Mutating a minibinder against an ArpU family regulator

The target is an ArpU family transcriptional regulator from Companilactobacillus.

Target sequence: MGLLPRVDEKATQDNVKEYLKKDFPRLVVQAGYSMLEVQSPSFGGIGSKGNNVRNGIEDKIIDHFDARPIVNDTVRAINHCPEKYSLILRGLYIEDLKDWEIESKVSYGHTQYTTNKKIALLYFADAFQSIDDLHIYEEVSWKQYT

Starting binder sequence: SDRIAFLREMAEELLAFVRTEAGRRELRRSGNRRLARAVEIVRAASGSGDEEEAFGRFDAGTILSFERLRRHVRKEEQ

Structure prediction before any mutation:
Amino acid sequence: MGLLPRVDEKATQDNVKEYLKKDFPRLVVQAGYSMLEVQSPSFGGIGSKGNNVRNGIEDKIIDHFDARPIVNDTVRAINHCPEKYSLILRGLYIEDLKDWEIESKVSYGHTQYTTNKKIALLYFADAFQSIDDLHIYEEVSWKQYT
Amino acid sequence: SDRIAFLREMAEELLAFVRTEAGRRELRRSGNRRLARAVEIVRAASGSGDEEEAFGRFDAGTILSFERLRRHVRKEEQ
């Protein structure tokens, strides 16, 4: 019998949050983009430009590796999520809006927003999977069954 | 060159990481198959002298994924 590992949804959501909030902005700088460029509706299409930029320890990475593909792929993954989820992800991580600011723009209440945000984070992990699989899987412990 | 020296340093850190139980646990839980393949390549090339070919698969995403896993392990050790 084959066992498929279960996704640890909480850990996956936290991993996606960390990537989008902490790592993605650093990658944008490393790729030589401004966040204004990233916010553009045409970003990630033919002709998008960026230059590698030196920043502290990441200077070694920038000098030897191009961050532009992963930045473009991140934005594309956000945009491929269903519209109600991509709206939340763009607001939080591209437009740097607070939860309450996005909540004021949608027609549903706080509880539904919280639920949709959790779903949006999991959709991002699915959409980004071919680039970097951010899912965290549960470990099955046989000791739990004895 | 400077690129190969950087990649060698990274490979040494990756090997040290997977020698720990915490590092192996986090690698098993992670979905990042690119990093898992990088570990296999580094292990196969260790001490062989084919470092340039072995490390040619590393990109910014792979290095970032490794940094992110190390952060997670360090949090758990605190």

All structures and effects on binding here are a prediction model's presumably reasonable guesses, and none is measured.

1. The binder mutations R29→E, D59→E and R71→Q are predicted to impair binding severely relative to the starting design, the initial reference. In that design, binder R29 forms a salt bridge with target D8, lies against I136 and E139, and hydrogen bonds to the backbone of Y137. Binder R71 pairs with target E18 and D23, while binder D59 only grazes target F65. The mutant cannot be placed reliably on the target, plausibly because it gives up positive charges facing acidic patches. The reference is unchanged.

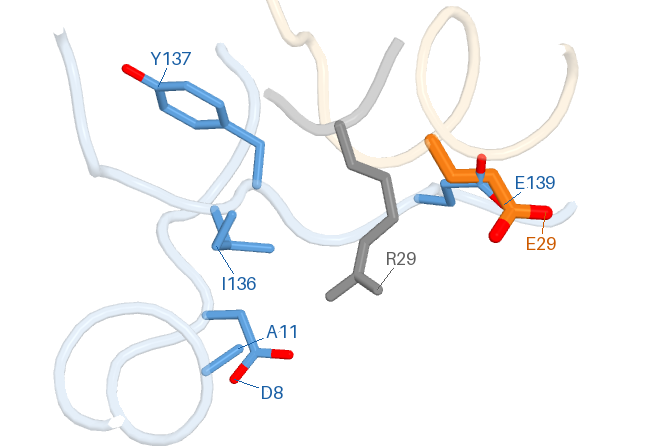
R29→E laid onto the reference pose near target D8, I136, Y137 and E139, with the old side chain gray, the new one orange and target residues blue. Here and below, any dashes link polar atoms that lie close in one sampled model; the discussion ignores those that don't recur across predictions.

2. With D2→T, R29→N and R34→W, computed binding goes down sharply. Binder D2 scarcely reaches target H64, and binder R34 hydrogen bonds to the backbone of target I131. Asparagine at binder position 29 is short and neutral, so it cannot reproduce the salt bridge to target D8. That is a likely cost, but without a dependable pose it cannot be separated from the effect of the bulky tryptophan. The mutant is dropped.

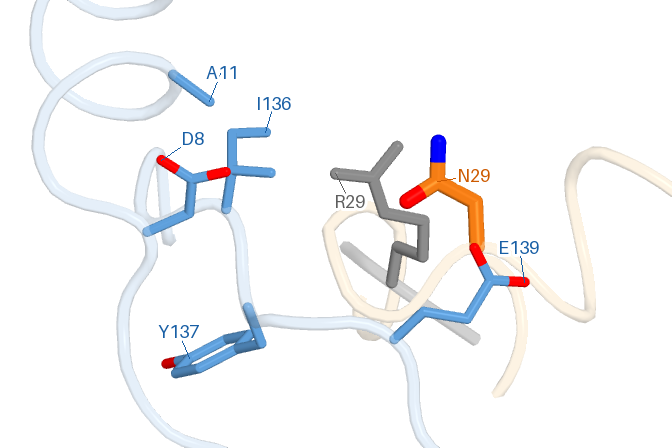
R29→N beside target D8, I136, Y137 and E139.

3. The predicted effect of F6→Y, R25→D and A60→K is strongly negative. In the reference, binder F6 rests against target K60, H64 and F65, binder A60 also touches F65, and binder R25 pairs with target E139. No convincing complex emerges for the mutant. The aspartate may repel target E139, and the lysine may fit poorly beside an aromatic ring. The starting design remains the reference.

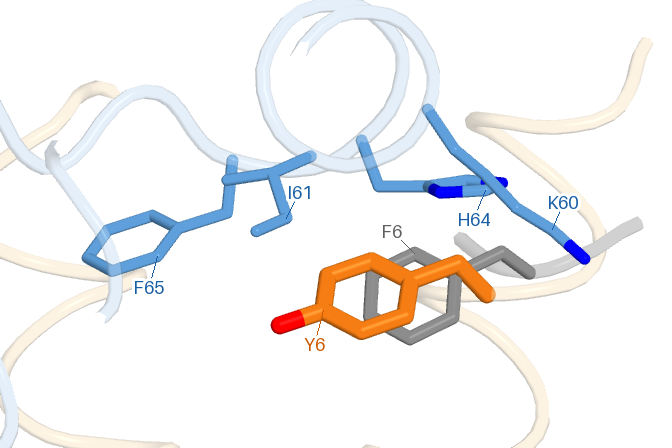
F6→Y with target K60, I61, H64 and F65.

4. H72→Q is predicted to leave binding about the same. Neither side chain makes a lasting target contact from this spot in helix 5. Elsewhere, binder F6 loses touch with target K60, binder I63 with target I61, and binder R68 loses its hydrogen bond to the side chain of target N15, apparently at little cost. Histidine stays.

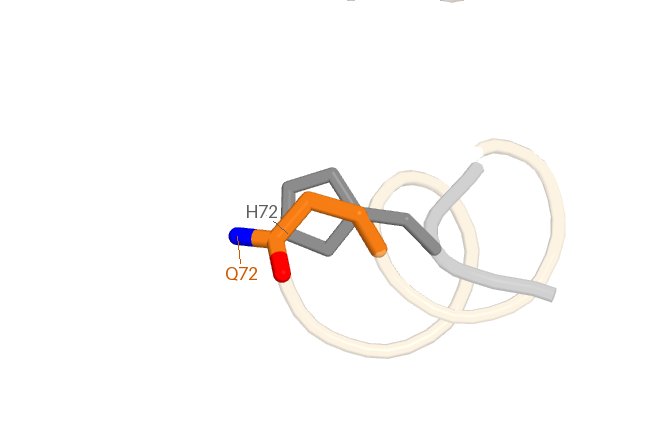
H72→Q, with no target residue near enough to draw.

5. Together, L14→A, G61→V and K75→R are predicted to improve binding. In helix 5, binder G61 hardly reaches target I70, whereas valine nestles against I70, I131 and D132. Further along, arginine at position 75 turns a glancing contact with target E18 into a salt bridge, although it comes near the positive target K22. Binder position 14 stays off the interface. Added nonpolar packing and the new charge pair probably both help, though neither is tested alone. This mutant becomes the reference.

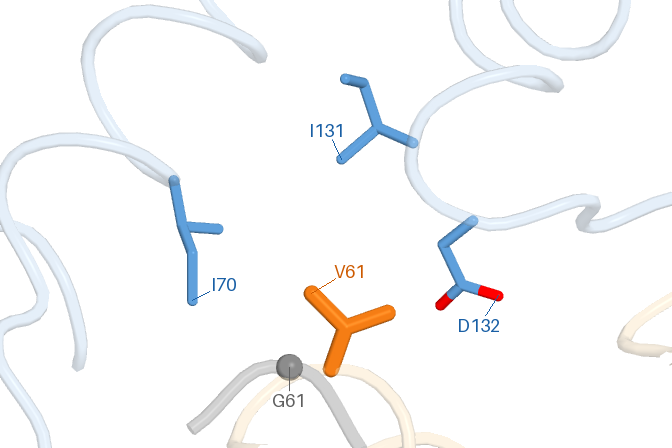
G61→V with target I70, I131 and D132.

6. N32→E, I63→A, E67→L and R75→K are predicted to diminish binding greatly. In the reference, binder loop residue N32 hydrogen bonds to target D132 and, through its backbone, to D133, so a glutamate here would face acidic neighbours. Alanine shortens the side chain that meets target I61 and F65, and lysine replaces the arginine paired with target E18. Removing binder E67 might ease repulsion from target D59, yet the mutant has no trustworthy pose and is set aside.

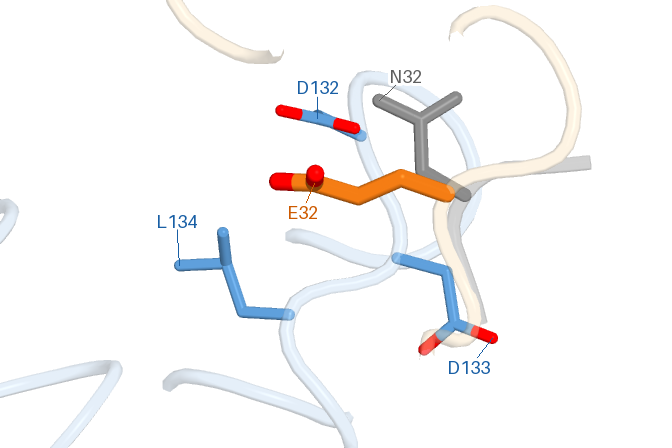
N32→E beside target D132, D133 and L134.

7. Computed binding goes up with F17→L, G56→R and R74→E. These positions, in helices 1, 4 and 5, make no persistent target contact before or after mutation. Binder H72 gains a hydrogen bond to target N15, and binder R68 stops leaning on target E18, but the contacts do not clearly explain the gain. All three mutations enter the reference.

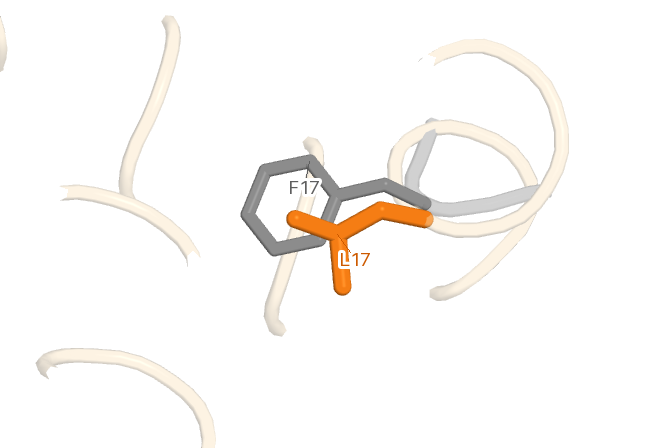
F17→L, with no target residue within drawing range.

8. For I63→L alone, the predicted effect is large and negative. Binder I63 in helix 5 now only brushes target I61, and leucine holds no steady contact. Binder A60 also parts from target F65, while binder L64 gains contact with target Y19 and D23 and binder R34 bonds to the backbone of target I131. The altered branching may shift how helix 5 sits in this background, though so small a direct contact hardly explains the size of the loss. The reference keeps isoleucine.

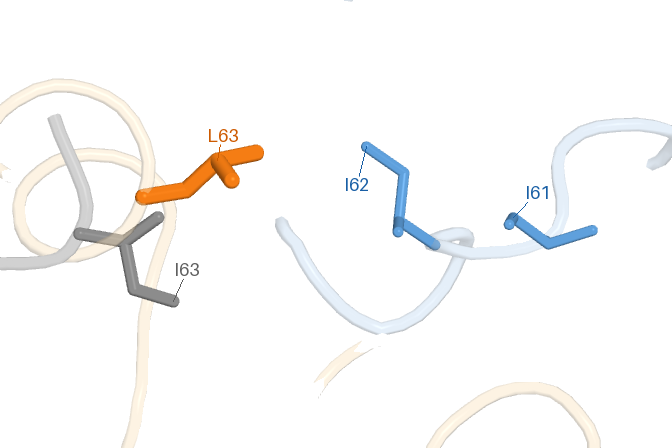
I63→L near target I61 and I62.

9. A60→D is predicted to boost binding. Aspartate keeps the contact that alanine makes with target F65 and adds a hydrogen bond to the backbone of target D66. Binder R68 also gains hydrogen bonds to target N15 while giving up a salt bridge to D132, and binder L64 loses contact with target L27. The gain belongs to this single mutation, probably because a short carboxylate can accept a backbone hydrogen bond from the target loop without displacing its ring. Binder D60 joins the reference.

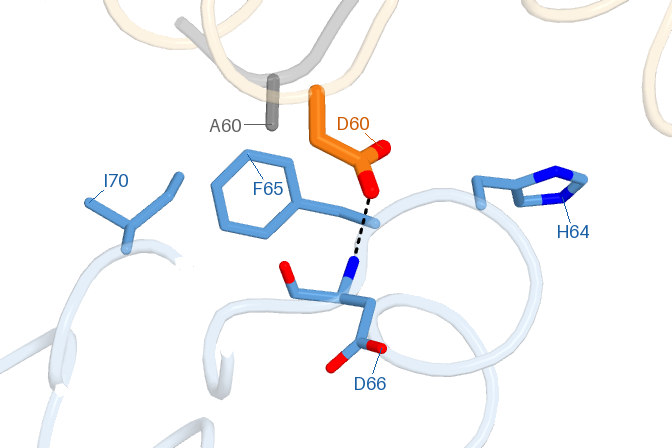
A60→D with target H64, F65, D66 and I70.

10. Combining F6→H, R29→E, G31→K and R75→G sends computed binding far down. Reversing the charge of binder R29 again threatens its hold on target D8 and the loop from I136 to E139. Nearby, binder G31 makes a backbone hydrogen bond with target H135, which lysine could disturb. Glycine cannot keep the salt bridge from binder R75 to target E18, and histidine alters the ring that meets target H64. No reliable pose is available to sort out these causes, and the reference stands.

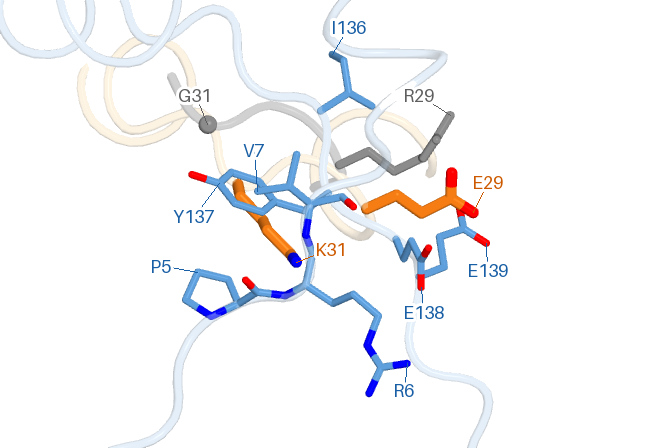
G31→K and R29→E laid onto the reference pose, near target P5 to V7 and I136 to E139.

11. The mutant with N32→H, D60→G, I63→K and R68→Y is predicted to impair binding heavily. In the reference, binder R68 bridges to target E18 and D23, hydrogen bonds to N15 and lies along Y19. Tyrosine cannot supply that charge. The other mutations replace side chains that bond to target D132, bond to the D66 backbone or touch F65. The mutant finds no well-defined position, perhaps because so much of helix 5's contact face changes at once. Nothing is carried forward.

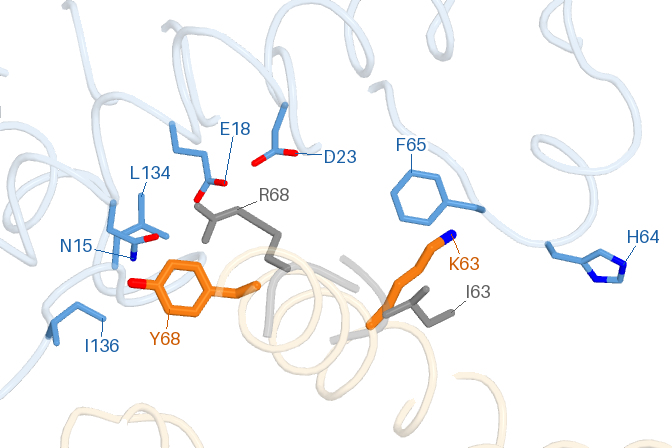
R68→Y and I63→K laid onto the reference pose, with target N15, E18, D23, H64 and F65.

12. M10→Q, R34→K, F55→Y and I63→L have a positive predicted effect. Binder positions 10 and 55 stay out of steady contact. In helix 3, binder R34 hydrogen bonds to the backbone of target S130, whereas lysine merely skims I131. Binder L63 sits against target F65, just as isoleucine does in the reference, so these contacts leave the gain unexplained. The same leucine is costly in mutant 8, which suggests that its effect depends on its surroundings, perhaps binder D60 or the accompanying mutations. This mutant is the new reference.

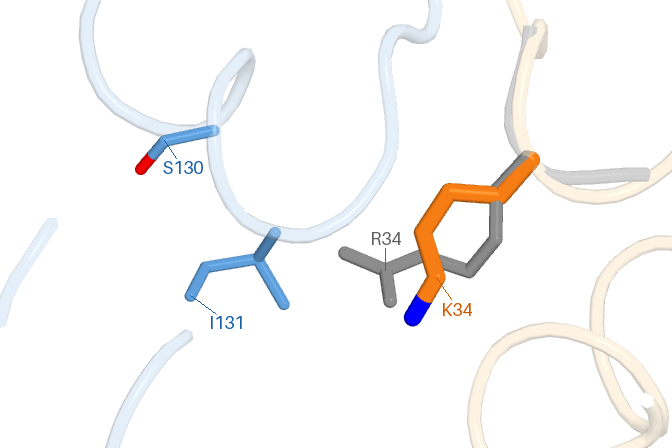
R34→K beside target S130 and I131.

13. Computed binding goes down steeply with F6→P, R29→H and S30→I. Proline removes the ring touching target H64 and may distort helix 1. Histidine, shorter than arginine and mostly neutral, is unlikely to keep the salt bridge to target D8. Binder S30 lightly touches target H135, I136 and Y137, where isoleucine could crowd the neighbouring backbone hydrogen bonds. The mutant's placement is too uncertain to check these ideas, and it is dropped.

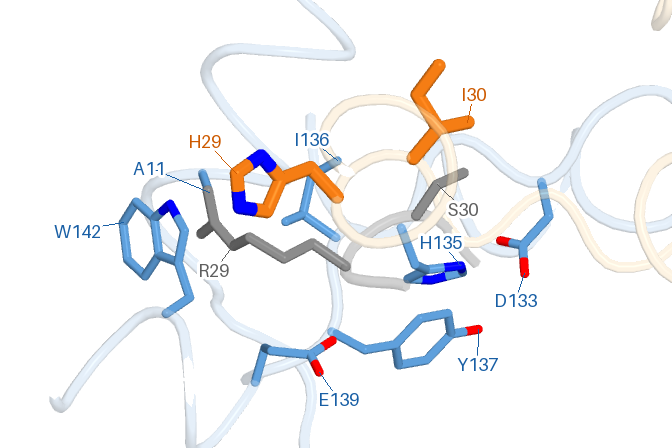
R29→H and S30→I with target H135, I136, Y137 and E139.

14. R25→Q, D60→L and R68→Q are predicted to diminish binding drastically. The glutamines remain polar but lack the charge that pairs binder R25 with target E139 and binder R68 with target E18 and D23. A leucine side chain cannot hydrogen bond to the backbone of target D66 as aspartate does. Any of these losses could account for the lack of a credible pose. The reference is retained.

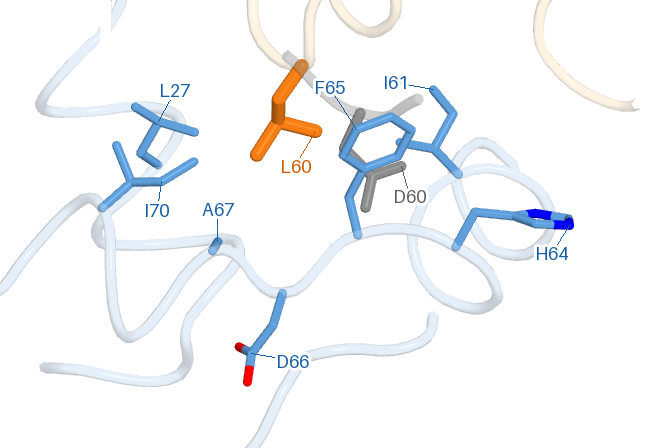
D60→L among target H64, F65, D66 and I70.

15. On its own, G31→Y has a strongly negative predicted effect. Binder G31 lies in the loop after helix 2 and bonds backbone to backbone with target H135. With tyrosine, no dependable complex is found. Glycine probably permits a backbone shape or a close approach that a large side chain prevents, which would also fit the lysine in mutant 10. Glycine stays.

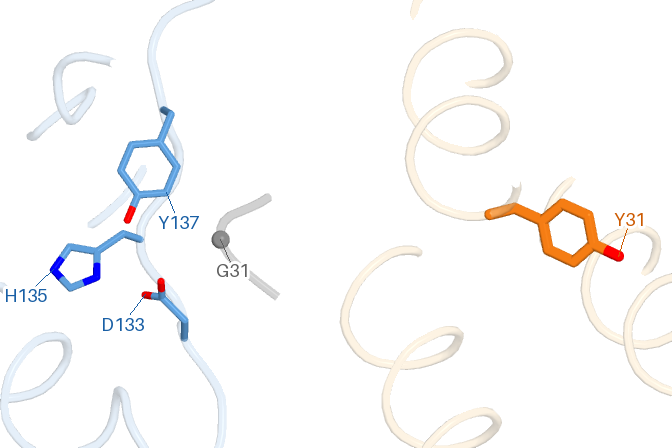
G31→Y laid onto the reference pose beside target D133, H135 and Y137.

16. D2→A, R3→N, R68→Q and R71→E are predicted to impair binding greatly. In helix 1, binder R3 hydrogen bonds to the backbone of target H64, which binder D2 only grazes. Binder R68 and R71 both pair with target E18 and D23, so neutralizing one and reversing the other likely turns attraction into repulsion. The mutant has no reliable pose to confirm this and is discarded.

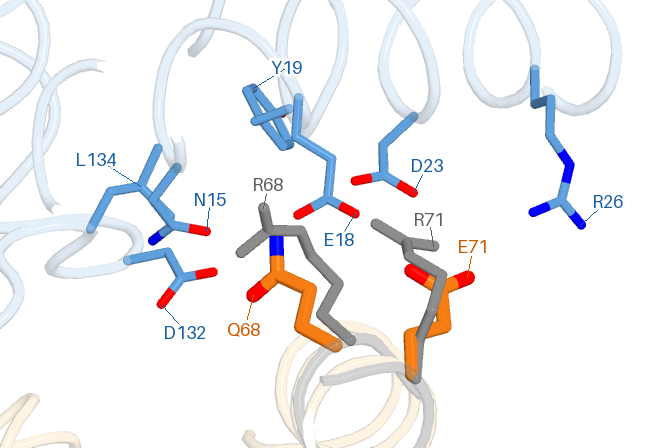
R68→Q and R71→E laid onto the reference pose, with target N15, E18, Y19, D23 and R26.

The best design is mutant 12, which has a confidently modelled interface and is predicted to bind far better than the start. It carries M10→Q, L14→A, F17→L, R34→K, F55→Y, G56→R, A60→D, G61→V, I63→L, R74→E and K75→R.

Final binder sequence: SDRIAFLREQAEEALALVRTEAGRRELRRSGNRKLARAVEIVRAASGSGDEEEAYRRFDDVTLLSFERLRRHVEREEQ

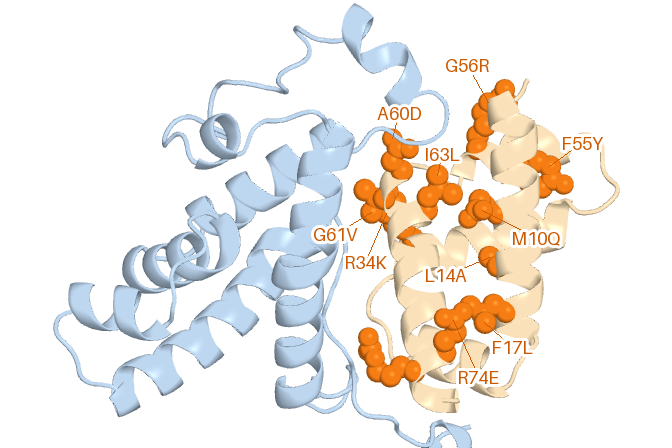
The final complex, with the target pale blue, the binder pale orange and side chains that differ from the start as orange spheres.

The predictions favor arginines facing the target's acidic patches. Binder R25 and R29 in helix 2 serve the patch at target E139 and D8, while binder R68, R71 and R75 in helix 5 serve the one at target E18 and D23. In the binder loop, they favor glycine at 31 against the backbone of target H135, and a neutral hydrogen bonder, asparagine, at 32 beside target D132.

Along binder helix 5, the favored pattern is aspartate at 60 for the backbone of target D66, valine at 61 against target I70 and I131, and aliphatic side chains at 63 and 64 by target F65. Binder S65 bonds to target D132, binder E67 pairs with target R26, and binder R3 and F6 meet target H64.

The predictions argue against bulk at binder position 31 and against neutralizing or reversing the charge-paired arginines, especially R29 and R68, although the evidence on those comes only from combined mutations. Even an isoleucine-to-leucine swap at binder position 63 needs checking in each new background.